The binder covered a largely helical surface of a Lon N-terminal domain-containing protein from Cyanophyceae. Leucine, isoleucine, valine and tyrosine side chains lay along these helices among polar ones, and neighbouring loops and strands supplied further charged residues.

Target sequence: MENVTETPLLSPKGTFPATVVKVIDDYKLVMNRGEQNGIREGQRMMVYRIDDEEILDPHTGESLGFLELVRGTGRIIFVQDKISIIESDKKPDIDLNKLSYLVVEYLQKPRELSELSYIPPLTPSGIEYLAKKELQSNRERELKSMIDKLGERLPFENPQVGDLVKPI

The starting design was an 82-residue minibinder that met this surface with two helices: SLEELEKREDELLAEIQRLFNGIEKGYDLLDAKLIDLKENKFSGEERKEKEKDIKELAEKIKKALEKLQETIKEYKEVVAAQ

Predicted starting complex, target first:
Amino acid sequence: MENVTETPLLSPKGTFPATVVKVIDDYKLVMNRGEQNGIREGQRMMVYRIDDEEILDPHTGESLGFLELVRGTGRIIFVQDKISIIESDKKPDIDLNKLSYLVVEYLQKPRELSELSYIPPLTPSGIEYLAKKELQSNRERELKSMIDKLGERLPFENPQVGDLVKPI
Amino acid sequence: SLEELEKREDELLAEIQRLFNGIEKGYDLLDAKLIDLKENKFSGEERKEKEKDIKELAEKIKKALEKLQETIKEYKEVVAAQ
């Protein structure tokens, strides 16, 4: 059985914070740490910037430090010797209870052979049928929109060269 | 572990999207087959074959919808466990 690997995989002394050295786009950033620094695919990172406004205790005047302004989180998707690429992994908030409710309504939609070719008459009941079909179509579009959002990733917030990176 | 839950979440998300896209395409195909049956005067065994094909497709769509509901339920549980 193999002996313990002794490679420091996360946060070796002096490795972090790393620096964003290139912004490929709002979803993918290059940082100045790579395989030499123990970076592995799948490692999760926070991208942030230090605000330049010092926070003071209003009662004592004590410096409380500087705020870390989070740009986002991501995962390492590609590693080279001295650099690596972080891809944003932040997901939109989705109301999963509403999603479940809409799927149930979609299942209740009438889908029998005789109903798919029905052309309602131009009477009050036929007009009411058309109004109900339009409401069903709106809910289907909402369901599709929510399912599409489940697959979205949110971009880093205004990422810039010089932003800092640390593991989380 | 959290890593296992996150991997499972990604798997379920991909399955939800696959199922929904398949269901949408299934309904499009079902509608096309019904229009074909309505616009053409098939008779005898040819009509029966087409009606059977439509019913089989409708049943596949129904099963896919049930699977989608189950998959979303599991997705909710995995997200809640995190």
């Amino acid at each position: 059985m193999e002996n313990v690997t002794e490679t420091p995989l996360l946060s070796p002394k002096g490795t972090f914070p790393a620096t964003v050295v290139k912004v490929i786009d709002d979803y993918k950033l290059v940082m100045n740490r790579g395989e030499q620094n123990g970076i592995r695919e799948g490692q999760r990172m926070m991208v942030y910037r230090i605000d330049d406004e010092e926070i003071l205790d209003p009662h004592t005047g004590e410096s409380l430090g500087f705020l870390e302004l989070v740009r986002g989180t991501g995962r390492i998707i590609f590693v080279q010797d001295k650099i690596s690429i972080i891809e944003s992994d932040k997901k939109p908030d989705i109301d999963l209870n509403k999603l479940s409710y809409l799927v149930v309504e979609y299942l209740q939609k009438p889908r029998e052979l005789s109903e798919l070719s029905y052309i309602p008459p131009l009477t009050p009941s036929g007009i009411e049928y058309l109004a109900k079909k339009e409401l069903q179509s709106n809910r289907e579009r909402e369901l599709k929109s929510m399912i599409d959002k489940l697959g979205e990733r949110l971009p880093f917030e205004n990422p810039q060269v010089g932003d800092l990176v640390k593991p989380i | 572990s959290l890593e296992e839950l996150e991997k499972r979440e990604d798997e379920l998300l991909a399955e939800i999207q696959r199922l929904f896209n398949g269901i949408e395409k299934g309904y499009d195909l079902l509608d096309a087959k019904l229009i074909d049956l309505k616009e053409n005067k098939f008779s005898g065994e040819e009509r029966k074959e087409k009606e059977k094909d439509i019913k089989e497709l409708a049943e596949k769509i129904k099963k896919a919808l049930e699977k989608l509901q189950e998959t979303i339920k599991e997705y909710k549980e995995v997200v809640a466990a995190q």

Each effect was estimated by comparing predicted interfaces, so structures and outcomes alike were computed rather than measured. Every variant was made from the best design up to that point, termed the parent sequence, and compared with it. All replacements were in the binder.

## Variant 1: p.Tyr27Trp

In the first binder helix, Tyr27 rested against target Tyr106 and Arg111. The predicted effect of p.Tyr27Trp on binding was unfavorable, and tyrosine was kept. The variant could not be placed reliably on the target, so its contacts were unknown. The larger indole ring may have fitted poorly where the phenol had been.

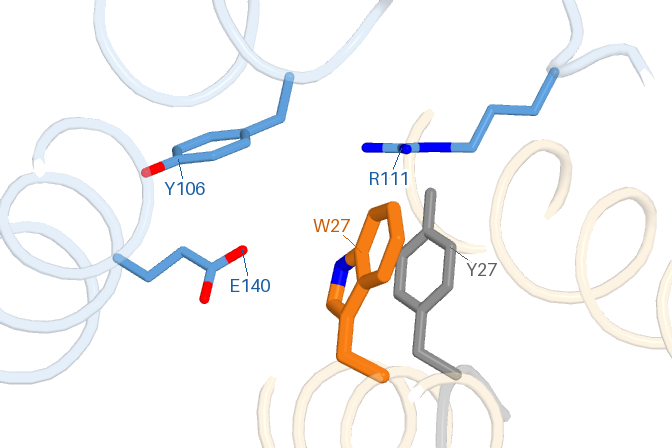
Close-up of p.Tyr27Trp, with the old side chain in gray, the new one in orange, and target Tyr106, Arg111 and Glu140 in blue. Only one of the repeated predictions is pictured each time, with dashes for its possible hydrogen bonds; the text goes by what most predictions agree on, which may be fewer bonds.

## Variant 2: p.Gln17Ala

Gln17, also in the first helix, formed a hydrogen bond to the backbone of target Ile147. The model suggested that p.Gln17Ala left affinity lower than before, and the parent sequence stood. No dependable binding arrangement emerged, but the methyl side chain of alanine cannot form that bond, which offered a plausible explanation.

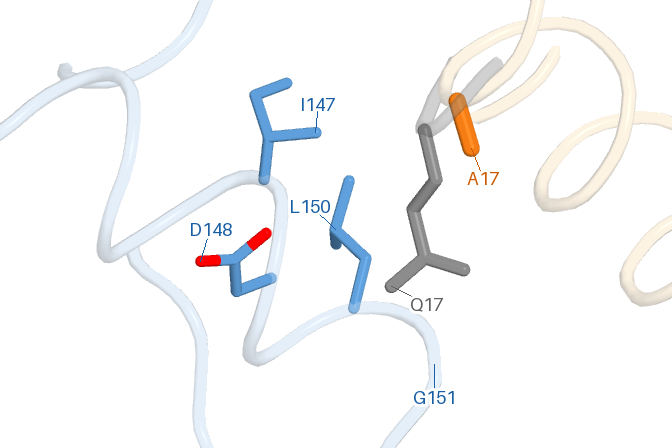
The p.Gln17Ala replacement beside target Ile147, Asp148, Leu150 and Gly151.

## Variant 3: p.Ala58Arg

Ala58, in the second helix, had no consistent contact with the target. Relative to the parent sequence, p.Ala58Arg was predicted to make a far better binder, and it was carried forward.

Arg58 formed a hydrogen bond to the backbone of target Arg111, in a loop. Its length and hydrogen-bond donors probably let it engage a main chain beyond the reach of alanine. Contacts also shifted elsewhere: binder Phe20 and Ile23 now met target Leu107, and binder Tyr27 bonded to that residue's backbone. Binder Tyr27 and Leu65 left target Tyr106, and binder Ile16 left target Ile147. The benefit may therefore have included a reseating of the helices.

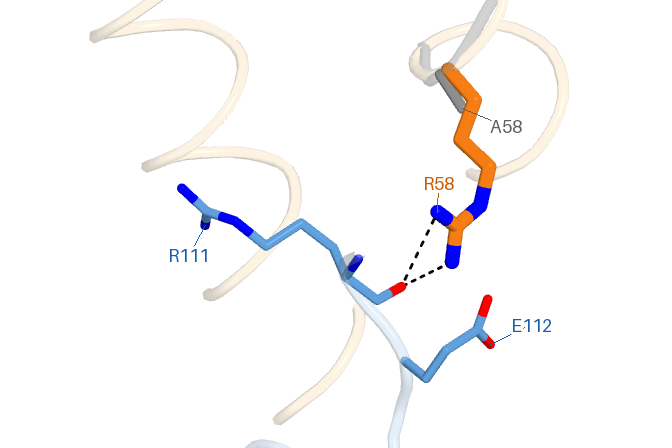
The p.Ala58Arg replacement near target Arg111 and Glu112, with the old binder superposed on the new pose.

## Variant 4: p.Glu49Lys

Glu49, in the second helix, did not steadily engage the target. In comparison to the parent sequence, the binder carrying p.Glu49Lys showed essentially no change in predicted affinity and was not retained. Lys49 likewise found no partner, which probably explained why reversing the charge mattered so little.

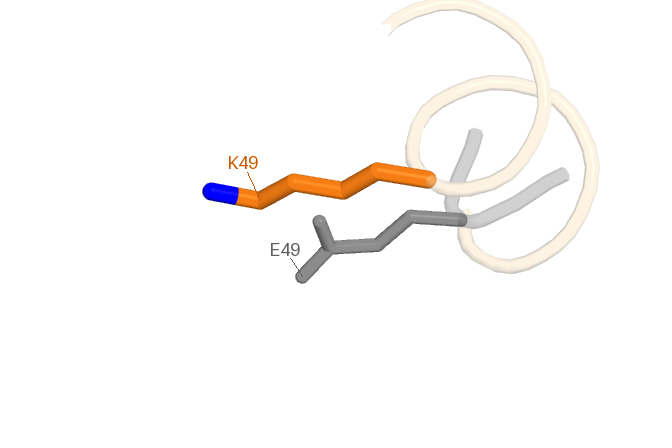
The p.Glu49Lys replacement, with no target residue near enough to be drawn.

## Variant 5: p.Leu65Gly

Leu65, in the second helix, lay against target Leu107 and Gln108. The computed effect of p.Leu65Gly on binding was favorable, and the replacement entered the parent sequence.

Gly65 only grazed target Leu107. Binder Phe20 and Tyr27 gained contact with target Tyr106, and binder Gln17 with target Ile147, while binder Phe20, Tyr27 and Leu34 parted from target Leu107, Lys109 and Arg111, respectively. Glycine usually destabilizes a helix, but removing bulk here may have allowed the aromatic side chains of the first helix to settle more favorably.

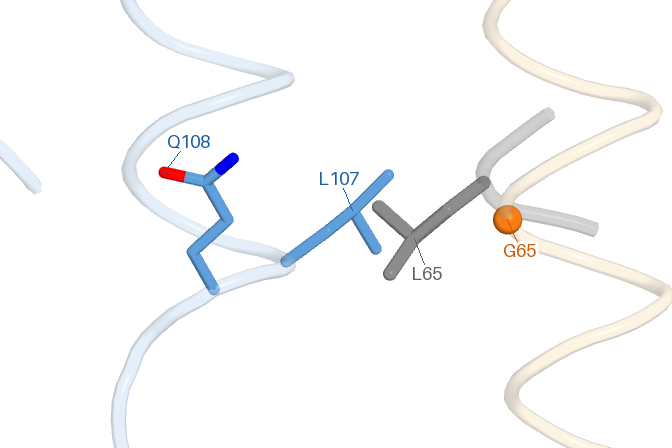
The p.Leu65Gly replacement opposite target Leu107 and Gln108.

## Variant 6: p.Gln17Leu+p.Ile35Val+p.Lys76Tyr

In the first helix, Gln17 touched target Ile147 and bonded to its backbone, while Ile35 brushed target Leu116. In the second, Lys76 contacted target Leu96 and hydrogen-bonded to target Asn97. The model suggested that the combined replacements lowered affinity, and none was kept.

Leu17 and Tyr76 preserved the nonpolar contacts but not the hydrogen bonds. Val35 remained marginal, and binder Val79 lost contact with target Leu96. The missing backbone bond at position 17 was a likely contributor, in keeping with p.Gln17Ala, although this variant did not isolate it.

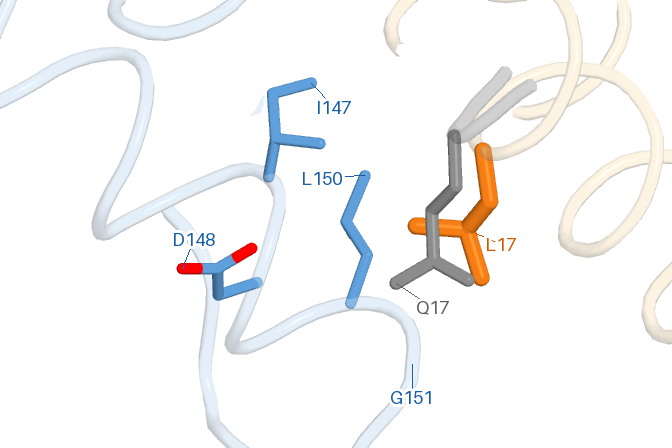
The p.Gln17Leu replacement with target Ile147, Asp148, Leu150 and Gly151.

## Variant 7: p.Leu13Met+p.Ile35Gln+p.Lys76Tyr

Leu13, in the first helix, sat against target Leu150 and Gly151. Binder Ile35 again skimmed target Leu116, and binder Lys76 engaged target Leu96 and Asn97. Relative to the parent sequence, these replacements gave a roughly equivalent binder in the prediction and were not adopted.

Met13 kept only target Leu150, Gln35 made fuller contact with target Leu116, and Tyr76 stayed on target Leu96 without bonding to Asn97. Binder Ile16 gained target Leu150, whereas binder Leu34 lost target Leu116, so gains and losses may have balanced. The tolerance of Tyr76 here made it a less likely cause of the preceding decline.

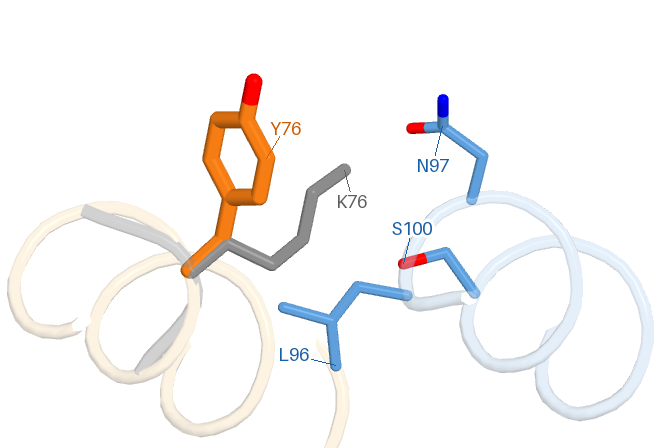
The p.Lys76Tyr replacement beside target Leu96, Asn97 and Ser100.

## Variant 8: p.Glu49Lys

The p.Glu49Lys replacement recurred, now in the parent sequence containing Gly65, where Glu49 still lacked a stable target partner. The binder carrying it showed no appreciable change in modelled affinity and was set aside. Lys49 again made no lasting contact, consistent with a position outside the interface.

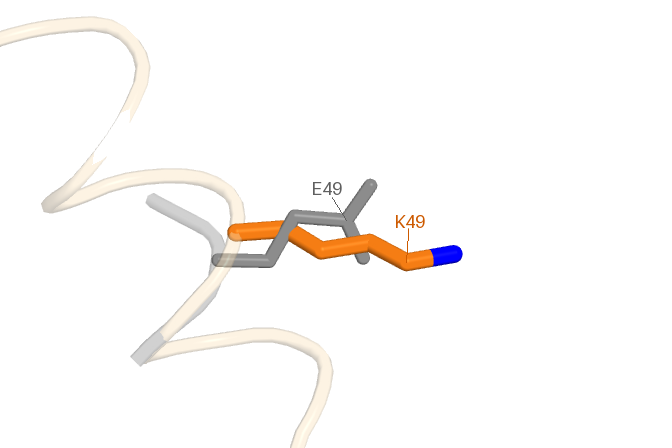
Close-up of p.Glu49Lys, with all target residues too distant to appear.

## Variant 9: p.Glu24Arg+p.Tyr27Gln+p.Val79Asn

Glu24, in the first helix, formed a salt bridge with target Lys144. Binder Tyr27 contacted target Tyr106 and Arg111 and bonded to the backbone of target Leu107, while Val79, late in the second helix, touched target Leu96. Together the replacements had little or no predicted effect on binding, and the parent sequence stood.

Arg24 lay against target Lys144 despite their like charges, and Asn79 remained on target Leu96. Gln27 kept contact with target Tyr106 and Arg111 and hydrogen-bonded to both. These bonds may have offset the lost salt bridge and backbone bond.

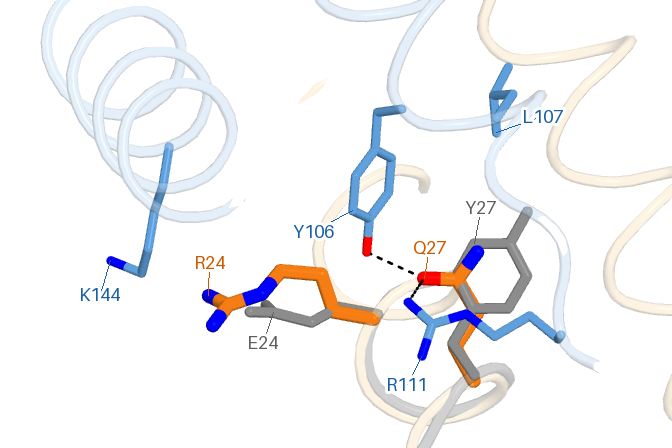
The p.Glu24Arg+p.Tyr27Gln replacements with target Tyr106, Leu107, Arg111 and Lys144.

## Variant 10: p.Asp31Ile

Asp31, in the first helix, formed a salt bridge with target Arg111. The model suggested that p.Asp31Ile left affinity about where it was, so aspartate remained. Ile31 instead met target Leu116, and binder Tyr27 gained a hydrogen bond to target Arg111. The new interactions apparently compensated for the ion pair.

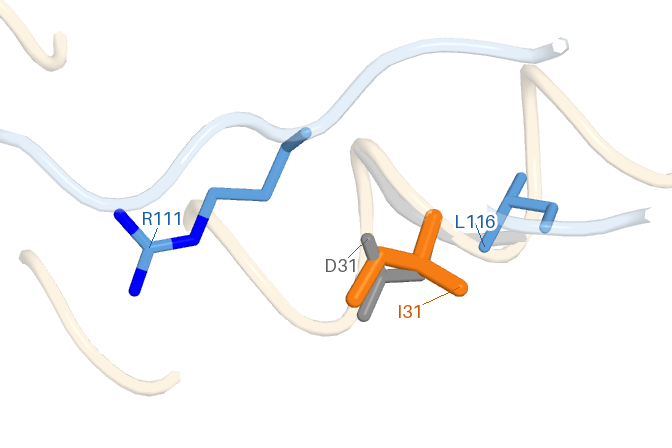
The p.Asp31Ile replacement near target Arg111 and Leu116.

## Variant 11: p.Val79Lys

Binder Val79 rested on target Leu96. Relative to the parent sequence, p.Val79Lys was predicted to yield a comparable binder and was not carried forward. Lys79 maintained the contact, presumably through the hydrocarbon portion of its side chain. Binder Gln17 lost its packing against target Ile147 without an evident net cost.

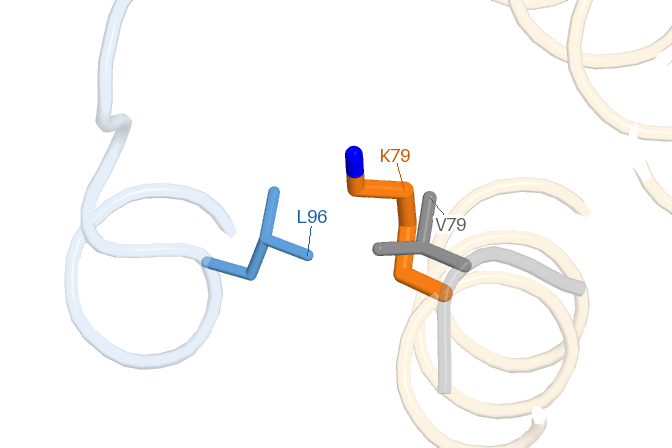
The p.Val79Lys replacement next to target Leu96.

## Variant 12: p.Glu6Ile

Glu6, early in the first helix, formed a salt bridge with Arg75 on a target strand. Compared with the parent sequence, the binder carrying p.Glu6Ile showed much the same computed affinity, and glutamate was kept. Ile6 scarcely reached the arginine, suggesting that the ion pair had contributed little, as is common where water competes for the charges.

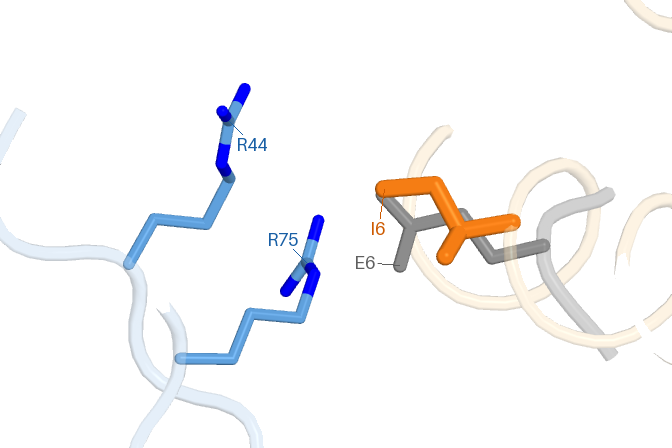
The p.Glu6Ile replacement with target Arg44 and Arg75.

## Variant 13: p.Glu9Lys

One helical turn further along, binder Glu9 formed a salt bridge with Lys91 in a target loop. The predicted effect of p.Glu9Lys was about neutral, and it was not retained. Lys9 had no persistent target contact, while binder Ile16 and Gln17 both gained contact with target Leu150. The flexible lysine may have avoided repulsion by turning toward solvent.

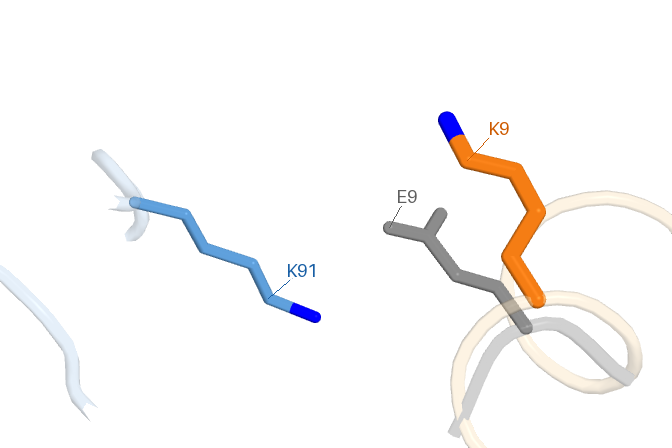
The p.Glu9Lys replacement and target Lys91.

## Variant 14: p.Gln69Met

Gln69, in the second helix, touched target Leu107. According to the model, p.Gln69Met left affinity largely unchanged, and the parent sequence was kept. Met69 spread across target Val103, Val104 and Leu107, a patch chemically suited to it. The contacts did not explain why this brought no gain.

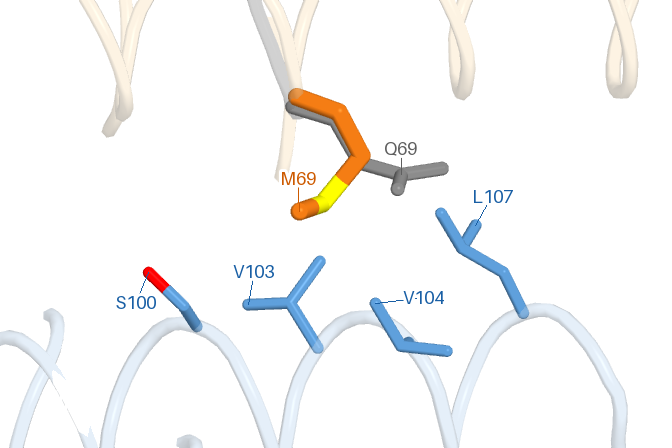
The p.Gln69Met replacement with target Ser100, Val103, Val104 and Leu107.

## Variant 15: p.Leu13Ala+p.Asn21Trp+p.Glu49Lys

Binder Leu13 contacted target Leu150 and Gly151, whereas neither Asn21, in the first helix, nor Glu49 consistently reached the target. In comparison to the parent sequence, the binder carrying these replacements showed a gain in predicted affinity, and all were carried forward.

Trp21 lay across target Lys144 and Ile147, Ala13 retained only a glancing contact with target Leu150, and Lys49 remained unengaged. Binder Ile16 and Gln17 gained contact with target Leu150, and binder Ile72 with target Ser100. The indole plausibly covered additional nonpolar surface, while the smaller alanine may have let its neighbours approach. These contributions could not be separated, although p.Glu49Lys alone had been neutral.

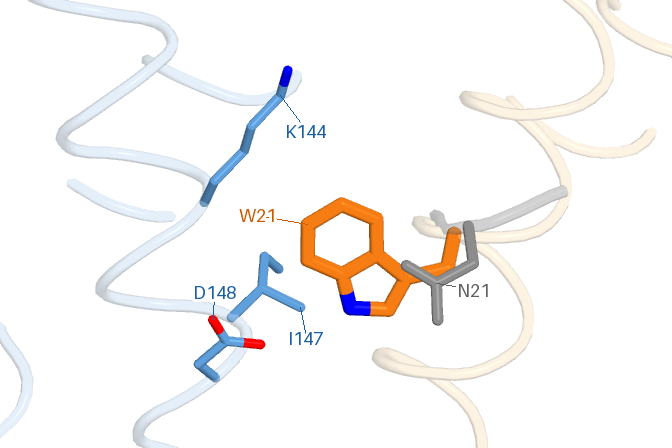
The p.Asn21Trp replacement beside target Lys144, Ile147 and Asp148.

## Variant 16: p.Glu9Trp+p.Gln17Glu+p.Lys38Tyr

Along the first binder helix, Glu9 paired with target Lys91, and Lys38 touched target Leu113. Between them, Gln17 contacted target Ile147 and Leu150 and bonded to the backbone of the former. The predicted effect of the combination was unfavorable, and it was discarded.

Trp9 rested on target Lys91 without a salt bridge, and Tyr38 kept target Leu113. Glu17 still touched target Ile147 but lost the backbone bond and placed a negative charge near target Asp148. Binder Ala13 gained contact with target Leu150, while binder Ile72 lost target Ser100. Exchanging a hydrogen-bond donor for a repelled carboxylate was a plausible cause, though the other replacements may have contributed.

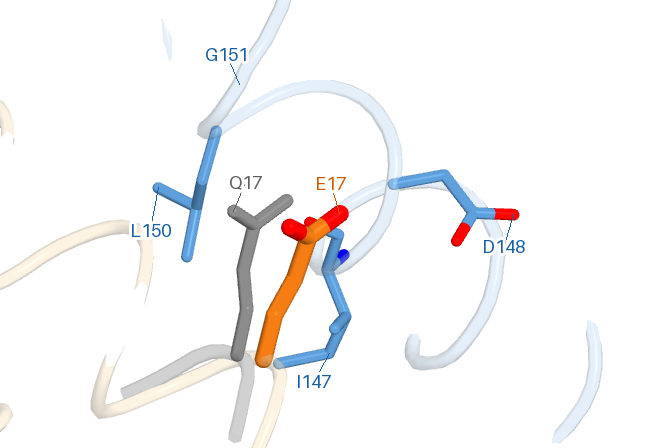
The p.Gln17Glu replacement with target Ile147, Asp148, Leu150 and Gly151.

## The resulting interface

The best design overall was variant 15, which differed from the start by p.Leu13Ala+p.Asn21Trp+p.Glu49Lys+p.Ala58Arg+p.Leu65Gly. It was predicted to bind far better than the starting design, and its interface was modelled with confidence.

Final sequence: SLEELEKREDELAAEIQRLFWGIEKGYDLLDAKLIDLKENKFSGEERKKKEKDIKELREKIKKAGEKLQETIKEYKEVVAAQ

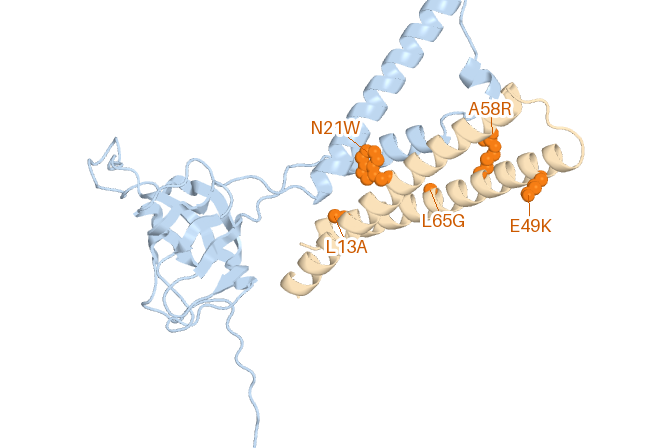
The whole final complex, with the target in pale blue, the binder in pale orange, and side chains that differ from the start as orange spheres.

The predictions favored a nonpolar binder face anchored by hydrogen bonds to the target backbone. The best-supported anchors were arginine at binder position 58, reaching target Arg111, and the neutral amide of glutamine at 17, engaging target Ile147. Binder Ile16, Phe20 and Trp21 covered the target helix from Leu143 to Leu150. Binder Ile23, Leu68, Ile72 and Tyr75 supplied further hydrophobic contacts with target Leu107, Val103 and Leu96, although they were never varied. Glycine was preferred to leucine at binder position 65, and tryptophan at 21 was favored in company with alanine at 13.

The predictions argued against tryptophan at binder position 27, where tyrosine or, in combination, glutamine was accommodated, and against every variant that gave up Gln17. They were largely indifferent to the replacements tested singly at binder positions 6, 9, 31, 49, 69 and 79. On this surface, backbone hydrogen bonds and a close fit of the helices appeared to matter more than individual salt bridges.